Side-chain edits in a nanobody designed against a Campylobacter rhodanese domain-containing protein

The target was a rhodanese domain-containing protein from Campylobacter: MRKILLLGAAAAMAFAEISTVQVSPEAIKNYEQIVDIRTPAEWMETGVIKGAKTITFNATDKEGFLNELKANVDLKKPVALICRSGRRSAAAAMMIDSPELNIINLDGGMGSLINQGYKTTPYQK

The starting binder was a nanobody, numbered sequentially rather than by an antibody scheme: QLQLVESGGGLVQAGGSMRLSCAASRNIANSLVGWHRQAPGKQRELVAKILGDDTDYADSVKGRFTISRDNTKNTVYLQMNSLKVEDTAVYYCAAFSSREDNLYWGQGTQVTVSS

Structure prediction before any mutation:
């Protein structure tokens, strides 16, 4: 019956908390939905994480990026974003951050993941 | 290459108002810009963002804070009204540059709200 504490805690955490996780071959196993937000040239160059969706980040088009996400993943579940180094994915997370989304930024990006020995899947158009 | 300089912080009484400025070294009119804050002992949190004319706010500041820009001055503002002691923090601006594919940060400006 003591509802006051629950309301305060929930409101404080809703908007500003983007989860940042250091990427590793082990860490990516925790995420059902991974989106590689690099360019097609980068996907062709390195390959991608097995099962990842591929949606290029456009920093000037929030609605377009959200529509591509909605078409490819279930936004009611956690969505992990990955780019080359973590910088684009941090910006993408800031652009779309809202109380109804659970966005994880995979810091270190594909560069770090591959350097740690992850074997990528070739990208096929 | 993109430089951001915050200014306008200081000491203010609860219930008061203050405007922060984030001056950029070049045009940021089409850049994603966010104001973040970090209170002592807490993690940095996003409080407001602007992309073009699209703005959004953390629930804790909605209705009290307004983000805006003046493209003739390459400056993004945070107008803070009805300030509360819990708004005390170092405030940082961040801007994403598509030219360098990089998120740039200012060095921050302190806001202290006293009761």
């Amino acid at each position: 019956m003591r509802k006051i504490l629950l309301l305060g805690a929930a409101a404080a955490m809703a908007f500003a908390e983007i989860s940042t996780v250091q990427v590793s071959p082990e860490a990516i196993k925790n995420y059902e939905q991974i989106v590689d937000i690099r360019t097609p040239a980068e996907w062709m160059e390195t390959g991608v994480i097995k099962g990842a969706k591929t949606i290029t980040f456009n920093a000037t088009d929030k609605e377009g990026f959200l529509n591509e996400l909605k078409a490819n993943v279930d936004l009611k579940k956690p969505v992990a974003l990955i780019c080359r180094s973590g910088r684009r994915s941090a910006a993408a997370a800031m652009m779309i951050d809202s109380p109804e989304l659970n966005i994880i930024n995979l810091d270190g990006g594909m560069g770090s993941l591959i350097n740690q020995g992850y074997k990528t899947t070739p990208y096929q158009k | 290459q993109l430089q951001l300089v915050e200014s306008g912080g200081g000491l203010v009484q609860a219930g008061g108002s203050m405007r922060l400025s984030c001056a950029a070294s070049r045009n940021i009119a089409n850049s994603l810009v966010g104001w973040h804050r970090q209170a002592p002992g807490k993690q940095r949190e996003l409080v407001a963002k602007i992309l073009g004319d699209d703005t959004d706010y953390a629930d804790s500041v909605k209705g009290r804070f307004t983000i805006s820009r003046d493209n003739t001055k390459n400056t993004v503002y945070l107008q803070m009204n009805s300030l509360k002691v819990e708004d005390t923090a170092v405030y940082y601006c961040a801007a994403f540059s598509s030219r360098e594919d990089n998120l740039y940060w200012g060095q921050g400006t302190q806001v202290t709200v006293s009761s």

All structures and binding effects here were computed, not measured, and experiments might show otherwise.

The first variant changed binder asparagine 30 to serine, lysine 49 to glutamine and alanine 58 to tryptophan, which amounted to a large downgrade in predicted binding. Lys49 had hydrogen-bonded to the target backbone at Met94, Met95 and Asp97, Ala58 had rested against target Phe15, and Asn30 had grazed target Thr60. The variant could not be placed reliably on the target, possibly because of lost hydrogen bonds or the bulk of tryptophan.

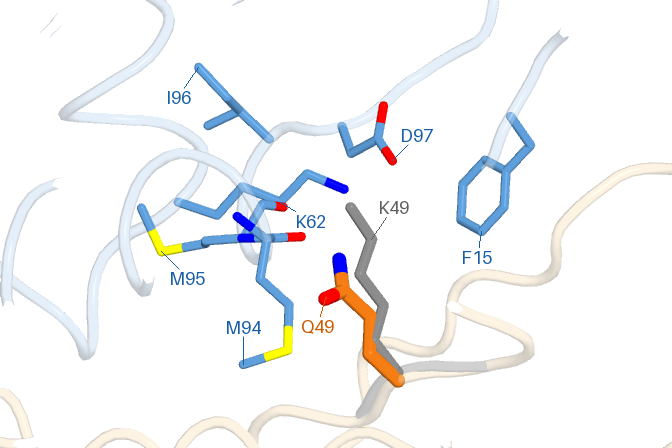
Lysine 49 (gray) to glutamine (orange), overlaid on the earlier pose, with target Met94, Met95 and Asp97 in blue. Only one of the repeated predictions is pictured each time, with dashes for its possible hydrogen bonds; the text counts only contacts that most of the models share.

With leucine 32 to threonine, aspartate 54 to tryptophan and asparagine 102 to tyrosine, predicted binding dropped steeply from the starting level. Binder Leu32 had lain against target Met94 and Met95, Asp54 had formed a salt bridge with target Lys62, and Asn102 had hydrogen-bonded to target Arg87. No dependable complex emerged, and the effects of the edits could not be separated.

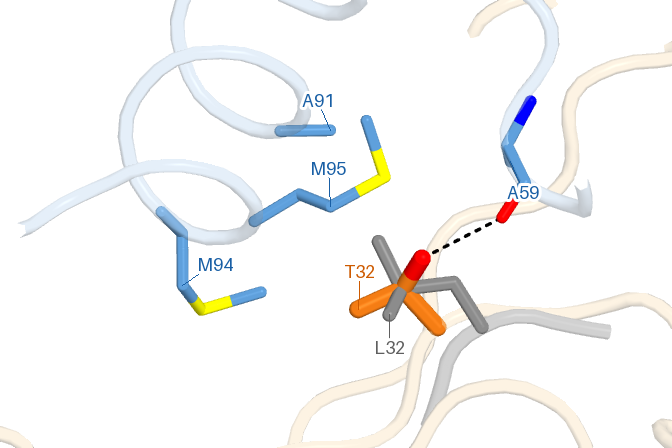
Leucine 32 to threonine, beside target Ala91, Met94 and Met95.

The variant combining leucine 32 to isoleucine, glycine 34 to leucine and asparagine 102 to serine was computed to be strongly affinity-reducing. Its position on the target was uncertain. Binder Leu32 and Gly34 had both bordered target Met94, so altered branching or added bulk may have crowded that helix, while serine may have been too short to reach target Arg87.

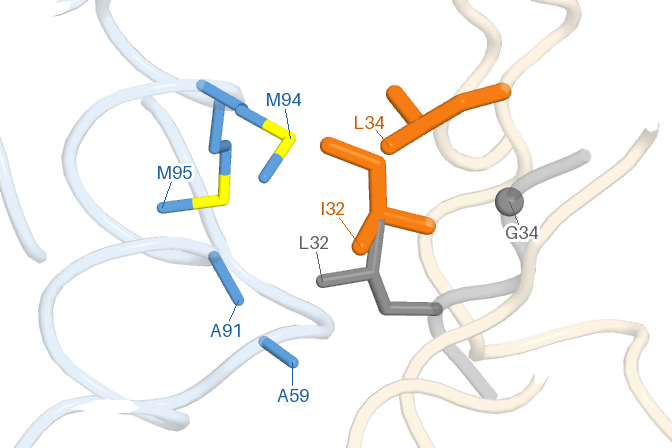
Leucine 32 to isoleucine and glycine 34 to leucine, near target Met94 and Met95.

Changing aspartate 56 to arginine was predicted to impair binding severely. Asp56, in the binder's CDR2 loop, had only brushed target Phe15, Lys62 and Asp97. The arginine variant gave no trustworthy structure, and those faint contacts did not explain so large a loss.

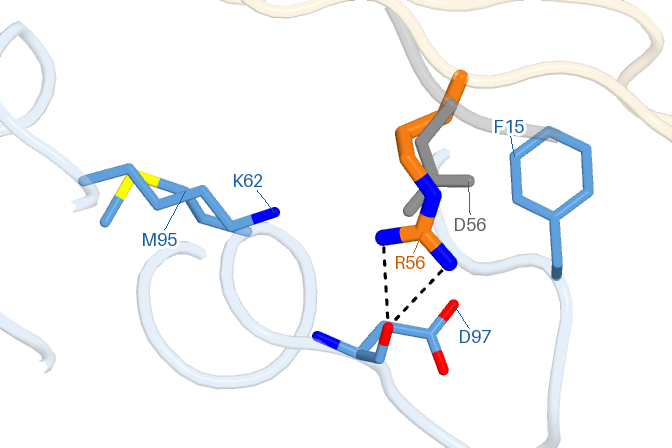
Aspartate 56 to arginine, with target Phe15, Lys62 and Asp97.

In the aspartate 54 to glutamine variant, the modelled interaction with the target was roughly preserved. The neutral amide kept only a glancing contact with target Lys62 in place of the salt bridge, and binder Leu51 lost its contact with target Thr60. The charge pair therefore appeared dispensable, but without a gain the starting design remained the running best.

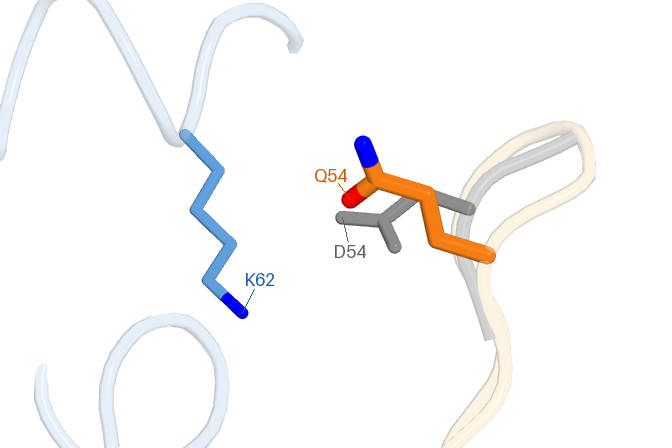
Aspartate 54 to glutamine, opposite target Lys62.

Together, aspartate 54 to glutamate, aspartate 101 to leucine and leucine 103 to isoleucine represented a major downgrade in expected binding. Binder Asp101 had sat against target Arg88, and Leu103 had skimmed target Ala90 and Met94. The edits removed a negative charge beside that arginine and lengthened the acid facing target Lys62, but without a reliable complex the cause stayed open.

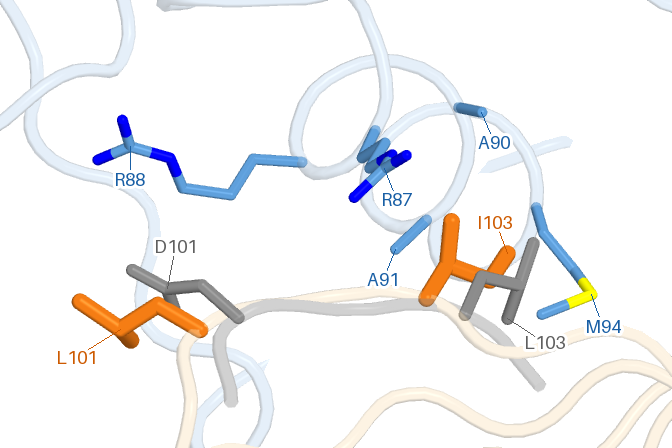
Leucine 103 to isoleucine and aspartate 101 to leucine, along target Arg88, Ala90 and Met94.

With leucine 103 to phenylalanine, predicted binding rose. Where leucine had hardly reached the target, the larger ring in CDR3 settled against target Ala90, Ala91 and Met94. Small alanine side chains leave room on a helix surface, and the ring plausibly covered this nonpolar patch more fully. Binder Asp101 also gained a salt bridge with target Arg88, while Asn102 lost its hydrogen bond to target Arg87. This variant became the running best.

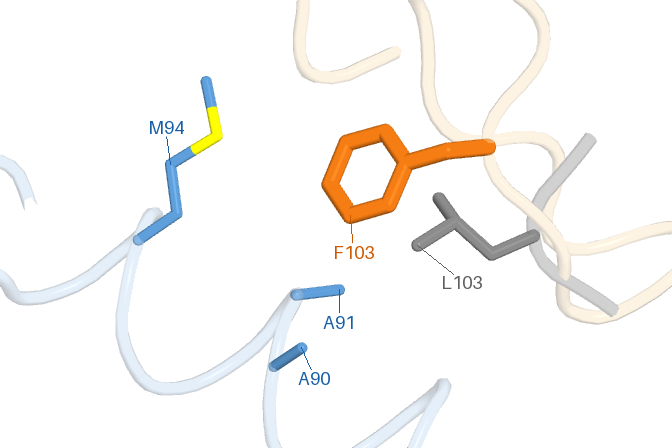
Leucine 103 to phenylalanine, with target Ala90, Ala91 and Met94.

On that background, serine 98 to glutamine was an affinity-enhancing edit in the modelled complex. Binder Ser98 had only just reached target Ala59, whereas glutamine lay against that residue and hydrogen-bonded to its backbone. The extra length probably brought a polar group within range of the target loop. Gln98 was carried forward with Phe103.

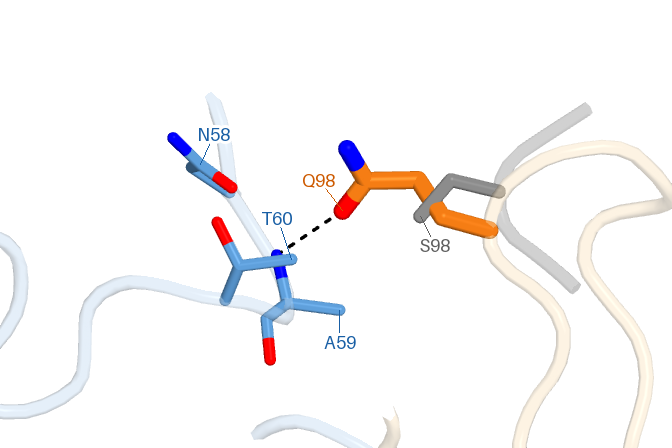
Serine 98 to glutamine in the binder, beside target Asn58, Ala59 and Thr60.

Changing asparagine 30 to glutamine, leucine 32 to alanine and leucine 51 to aspartate was expected to impair binding greatly. Both binder leucines had contacted target Met95, with Leu32 also covering target Met94 and Leu51 meeting target Thr60. No convincing arrangement was found. Shrinking one leucine and putting a charge in place of the other would suit this nonpolar surface poorly, although neither edit was tested alone.

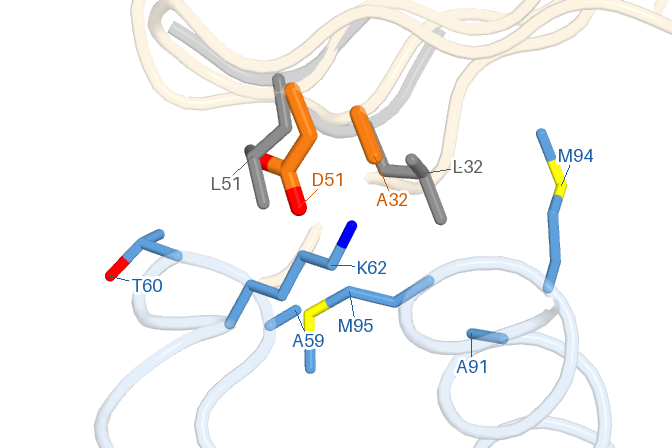
Leucine 51 to aspartate and leucine 32 to alanine, overlaid on the earlier pose, with target Thr60, Met94 and Met95.

In the variant with leucine 32 to methionine, leucine 51 to valine and alanine 58 to lysine, the predicted interaction was weakened. Binder Met32 kept the methionine contacts and added target Ala91, Lys58 reached target Phe15, and Gln98 gained a hydrogen bond to the backbone of target Phe57. However, the shorter Val51 gave up target Thr60, and binder Leu46 lost target Met94. These losses may have outweighed the additions.

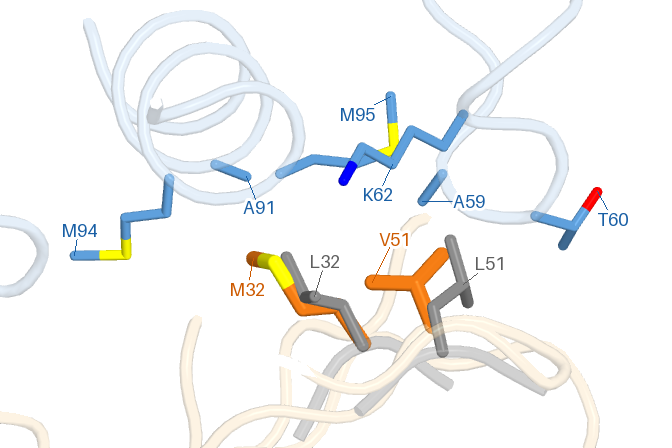
Leucine 32 to methionine and leucine 51 to valine, near target Thr60, Ala91, Met94 and Met95.

The combination of aspartate 56 to arginine, tyrosine 57 to glutamate and asparagine 102 to glutamine amounted to an upgrade in predicted binding. Binder Arg56 lay along target Phe15, Ser98 and Pro99, formed salt bridges with target Glu17 and Asp97, and hydrogen-bonded to the Asp97 backbone. Binder Glu57 merely grazed target Phe15, and Gln102 touched target Arg87 more lightly than asparagine had. Arginine suited the acidic neighbours, yet alone it had fared badly in the starting design, so its effect apparently depended on the accompanying or earlier edits. All three edits entered the running best.

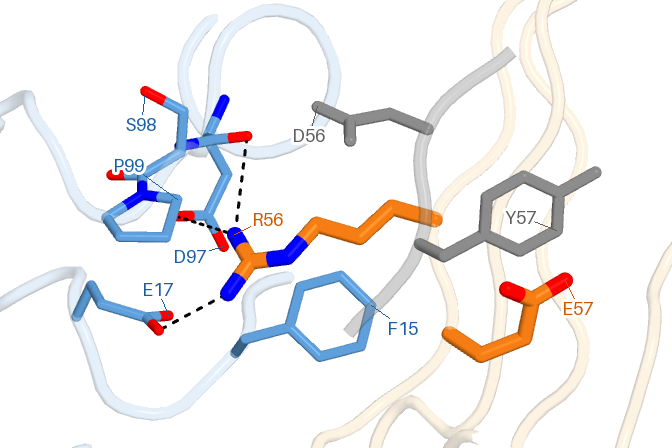
Aspartate 56 to arginine and tyrosine 57 to glutamate, with target Phe15, Glu17 and Asp97.

With arginine 56 to leucine, computed binding dropped. Leucine retained contact with target Phe15 but could form neither the salt bridges nor the hydrogen bond. Elsewhere, binder Phe96 lost target Phe57, and Leu51 gained target Lys62. The decline could have reflected either the local losses or these wider shifts.

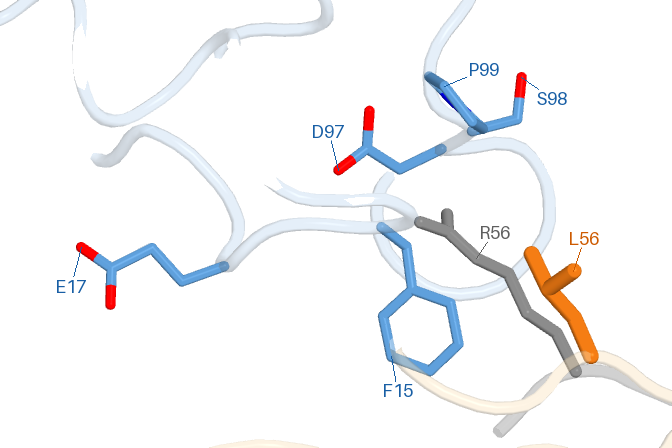
Arginine 56 to leucine, beside target Phe15, Glu17 and Asp97.

For the binder in complex with the target, phenylalanine 96 to lysine was predicted to be a sharply affinity-reducing edit. This CDR3 ring had nestled among target Phe57, Ala59, Arg88 and Ala91, spanning a loop and a helix. The lysine variant had no well-defined placement, probably because it removed the aromatic surface and brought a positive charge near target Arg88.

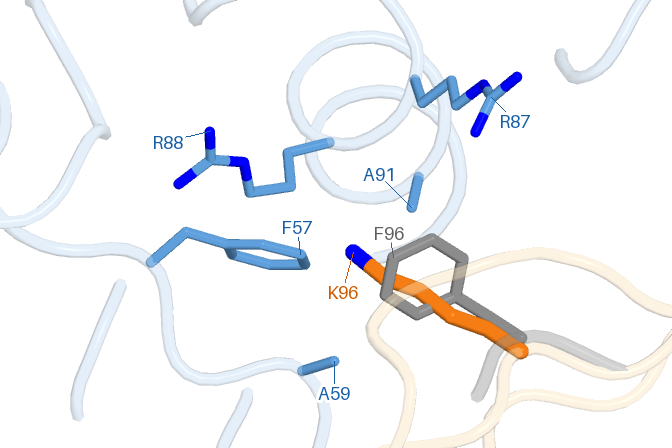
Phenylalanine 96 to lysine, overlaid on the earlier pose, among target Phe57, Ala59, Arg88 and Ala91.

Changing lysine 49 to phenylalanine, arginine 56 to isoleucine and phenylalanine 103 to isoleucine was predicted to impair binding heavily. The new side chains at binder positions 49 and 56 could not hydrogen-bond to the target backbone, and position 103 lost the ring that had covered target Met13, Ala91 and Met94. No reliable structure showed which loss mattered most.

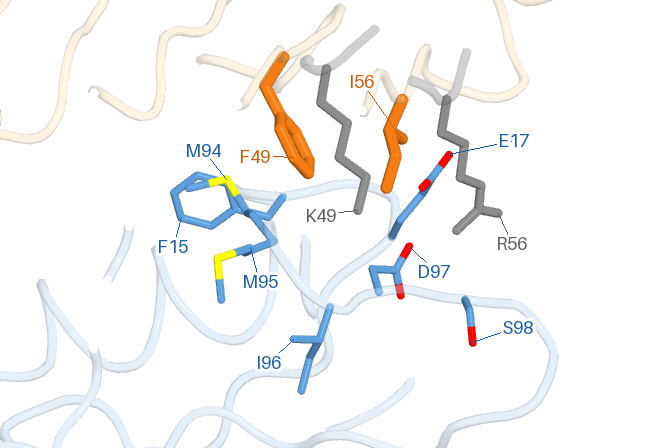
Arginine 56 to isoleucine and lysine 49 to phenylalanine, with target Phe15, Glu17, Met94 and Asp97.

In the lysine 49 to arginine variant, the computed interaction was essentially preserved. Arginine still hydrogen-bonded to the target backbone at Met94 and Met95, though not at Asp97, and stayed near the like charge of target Lys62. Binder Gln98 gained a hydrogen bond to the backbone of target Phe57, and Asp101 a salt bridge with target Arg87, while Asn30 and Phe96 lost target Thr60 and Phe57, respectively. The shifts seemed to balance, and Lys49 was retained.

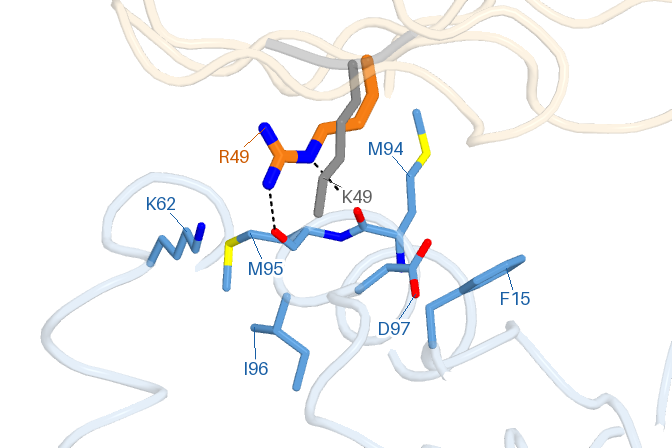
Lysine 49 to arginine, near target Lys62, Met94, Met95 and Asp97.

Taken together, asparagine 30 to glycine, arginine 56 to serine and glutamine 102 to asparagine were a downgrade to modelled binding. Binder Gly30 made only faint contact with target Ala59 and Thr60, Ser56 kept target Phe15 alone, and Asn102 sat more closely against target Arg87. Binder Asp59 gained target Ala12, while Lys49 was no longer near target Lys62 and lost its hydrogen bond to target Met95.

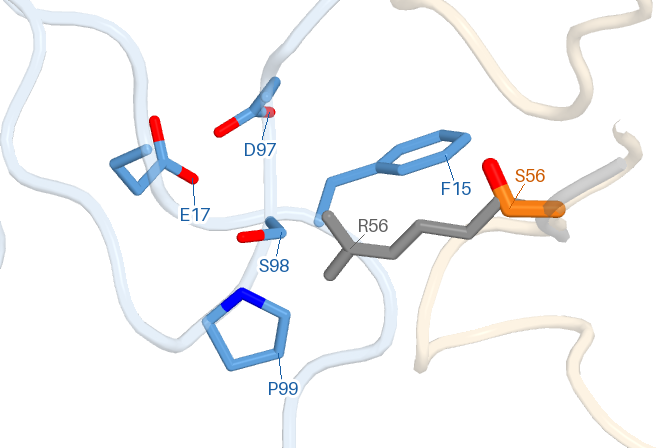
Arginine 56 to serine, with target Phe15, Glu17 and Asp97.

With arginine 56 to serine alone, predicted binding stayed about level. Serine again kept only target Phe15, and binder Lys49 changed as before. The arginine's salt bridges thus appeared unnecessary, and their loss could not by itself explain the leucine result. The preceding variant's decline probably involved its edits at position 30, position 102 or both. The running best kept Arg56.

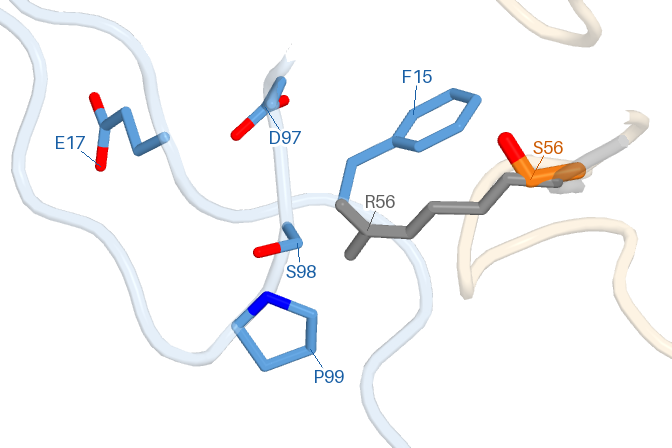
Arginine 56 to serine, beside target Phe15, Glu17, Asp97 and Pro99.

The variant combining leucine 32 to glutamate, aspartate 54 to glutamate and aspartate 101 to tyrosine was computed to be strongly affinity-reducing. Binder Leu32 had covered target Ala91, Met94 and Met95, while Asp54 and Asp101 had paired with target Lys62 and Arg88, respectively. The complex could not be modelled with confidence. Burying a charge at position 32 or losing the Arg88 salt bridge could have contributed.

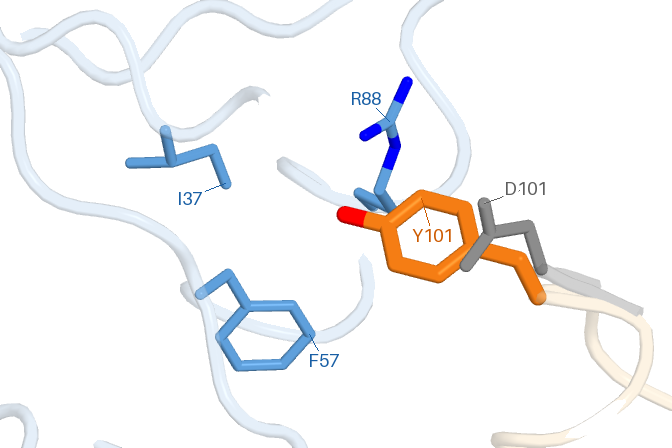
Aspartate 101 to tyrosine, overlaid on the earlier pose, with target Ile37, Phe57 and Arg88.

The best design overall carried Arg56, Glu57, Gln98, Gln102 and Phe103. Its interface was modelled with confidence, and it was predicted to bind far better than the starting nanobody.

Its sequence was: QLQLVESGGGLVQAGGSMRLSCAASRNIANSLVGWHRQAPGKQRELVAKILGDDTREADSVKGRFTISRDNTKNTVYLQMNSLKVEDTAVYYCAAFSQREDQFYWGQGTQVTVSS

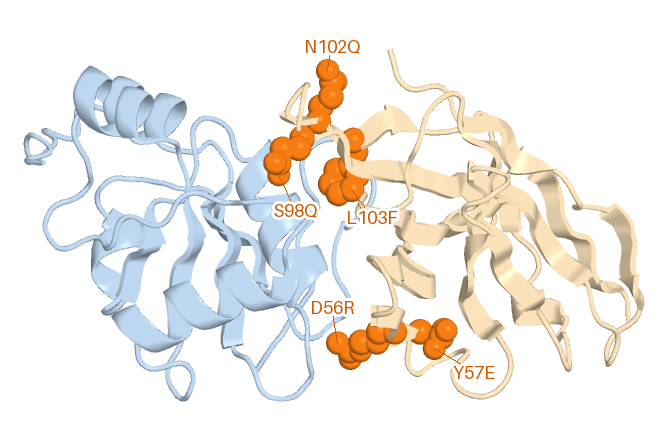
The whole final complex, with the target pale blue, the binder pale orange and side chains that differ from the start as orange spheres.

The predictions favored a binder that covered the target's nonpolar helix surface at Ala91, Met94 and Met95, along with the neighbouring loops. Leucines at binder positions 32, 46 and 51 and phenylalanines at 96 and 103 supplied that cover, and single edits supported both rings. Around this core, the predictions favored long side chains able to hydrogen-bond to the target backbone: lysine or arginine at binder position 49 and glutamine at 98. Binder Asp101 complemented target Arg88, although its contribution was never isolated.

Other salt bridges counted for less than the structures suggested, since glutamine served about as well as aspartate at binder position 54, and serine about as well as arginine at 56. Arg56 was favored only in the company of other edits. The predictions argued directly against lysine at 96 and leucine at 56. Less certainly, because the edits came in groups, they also argued against small or charged residues at 32 and 51, added bulk at 34 and 58, and loss of the basic side chain at 49.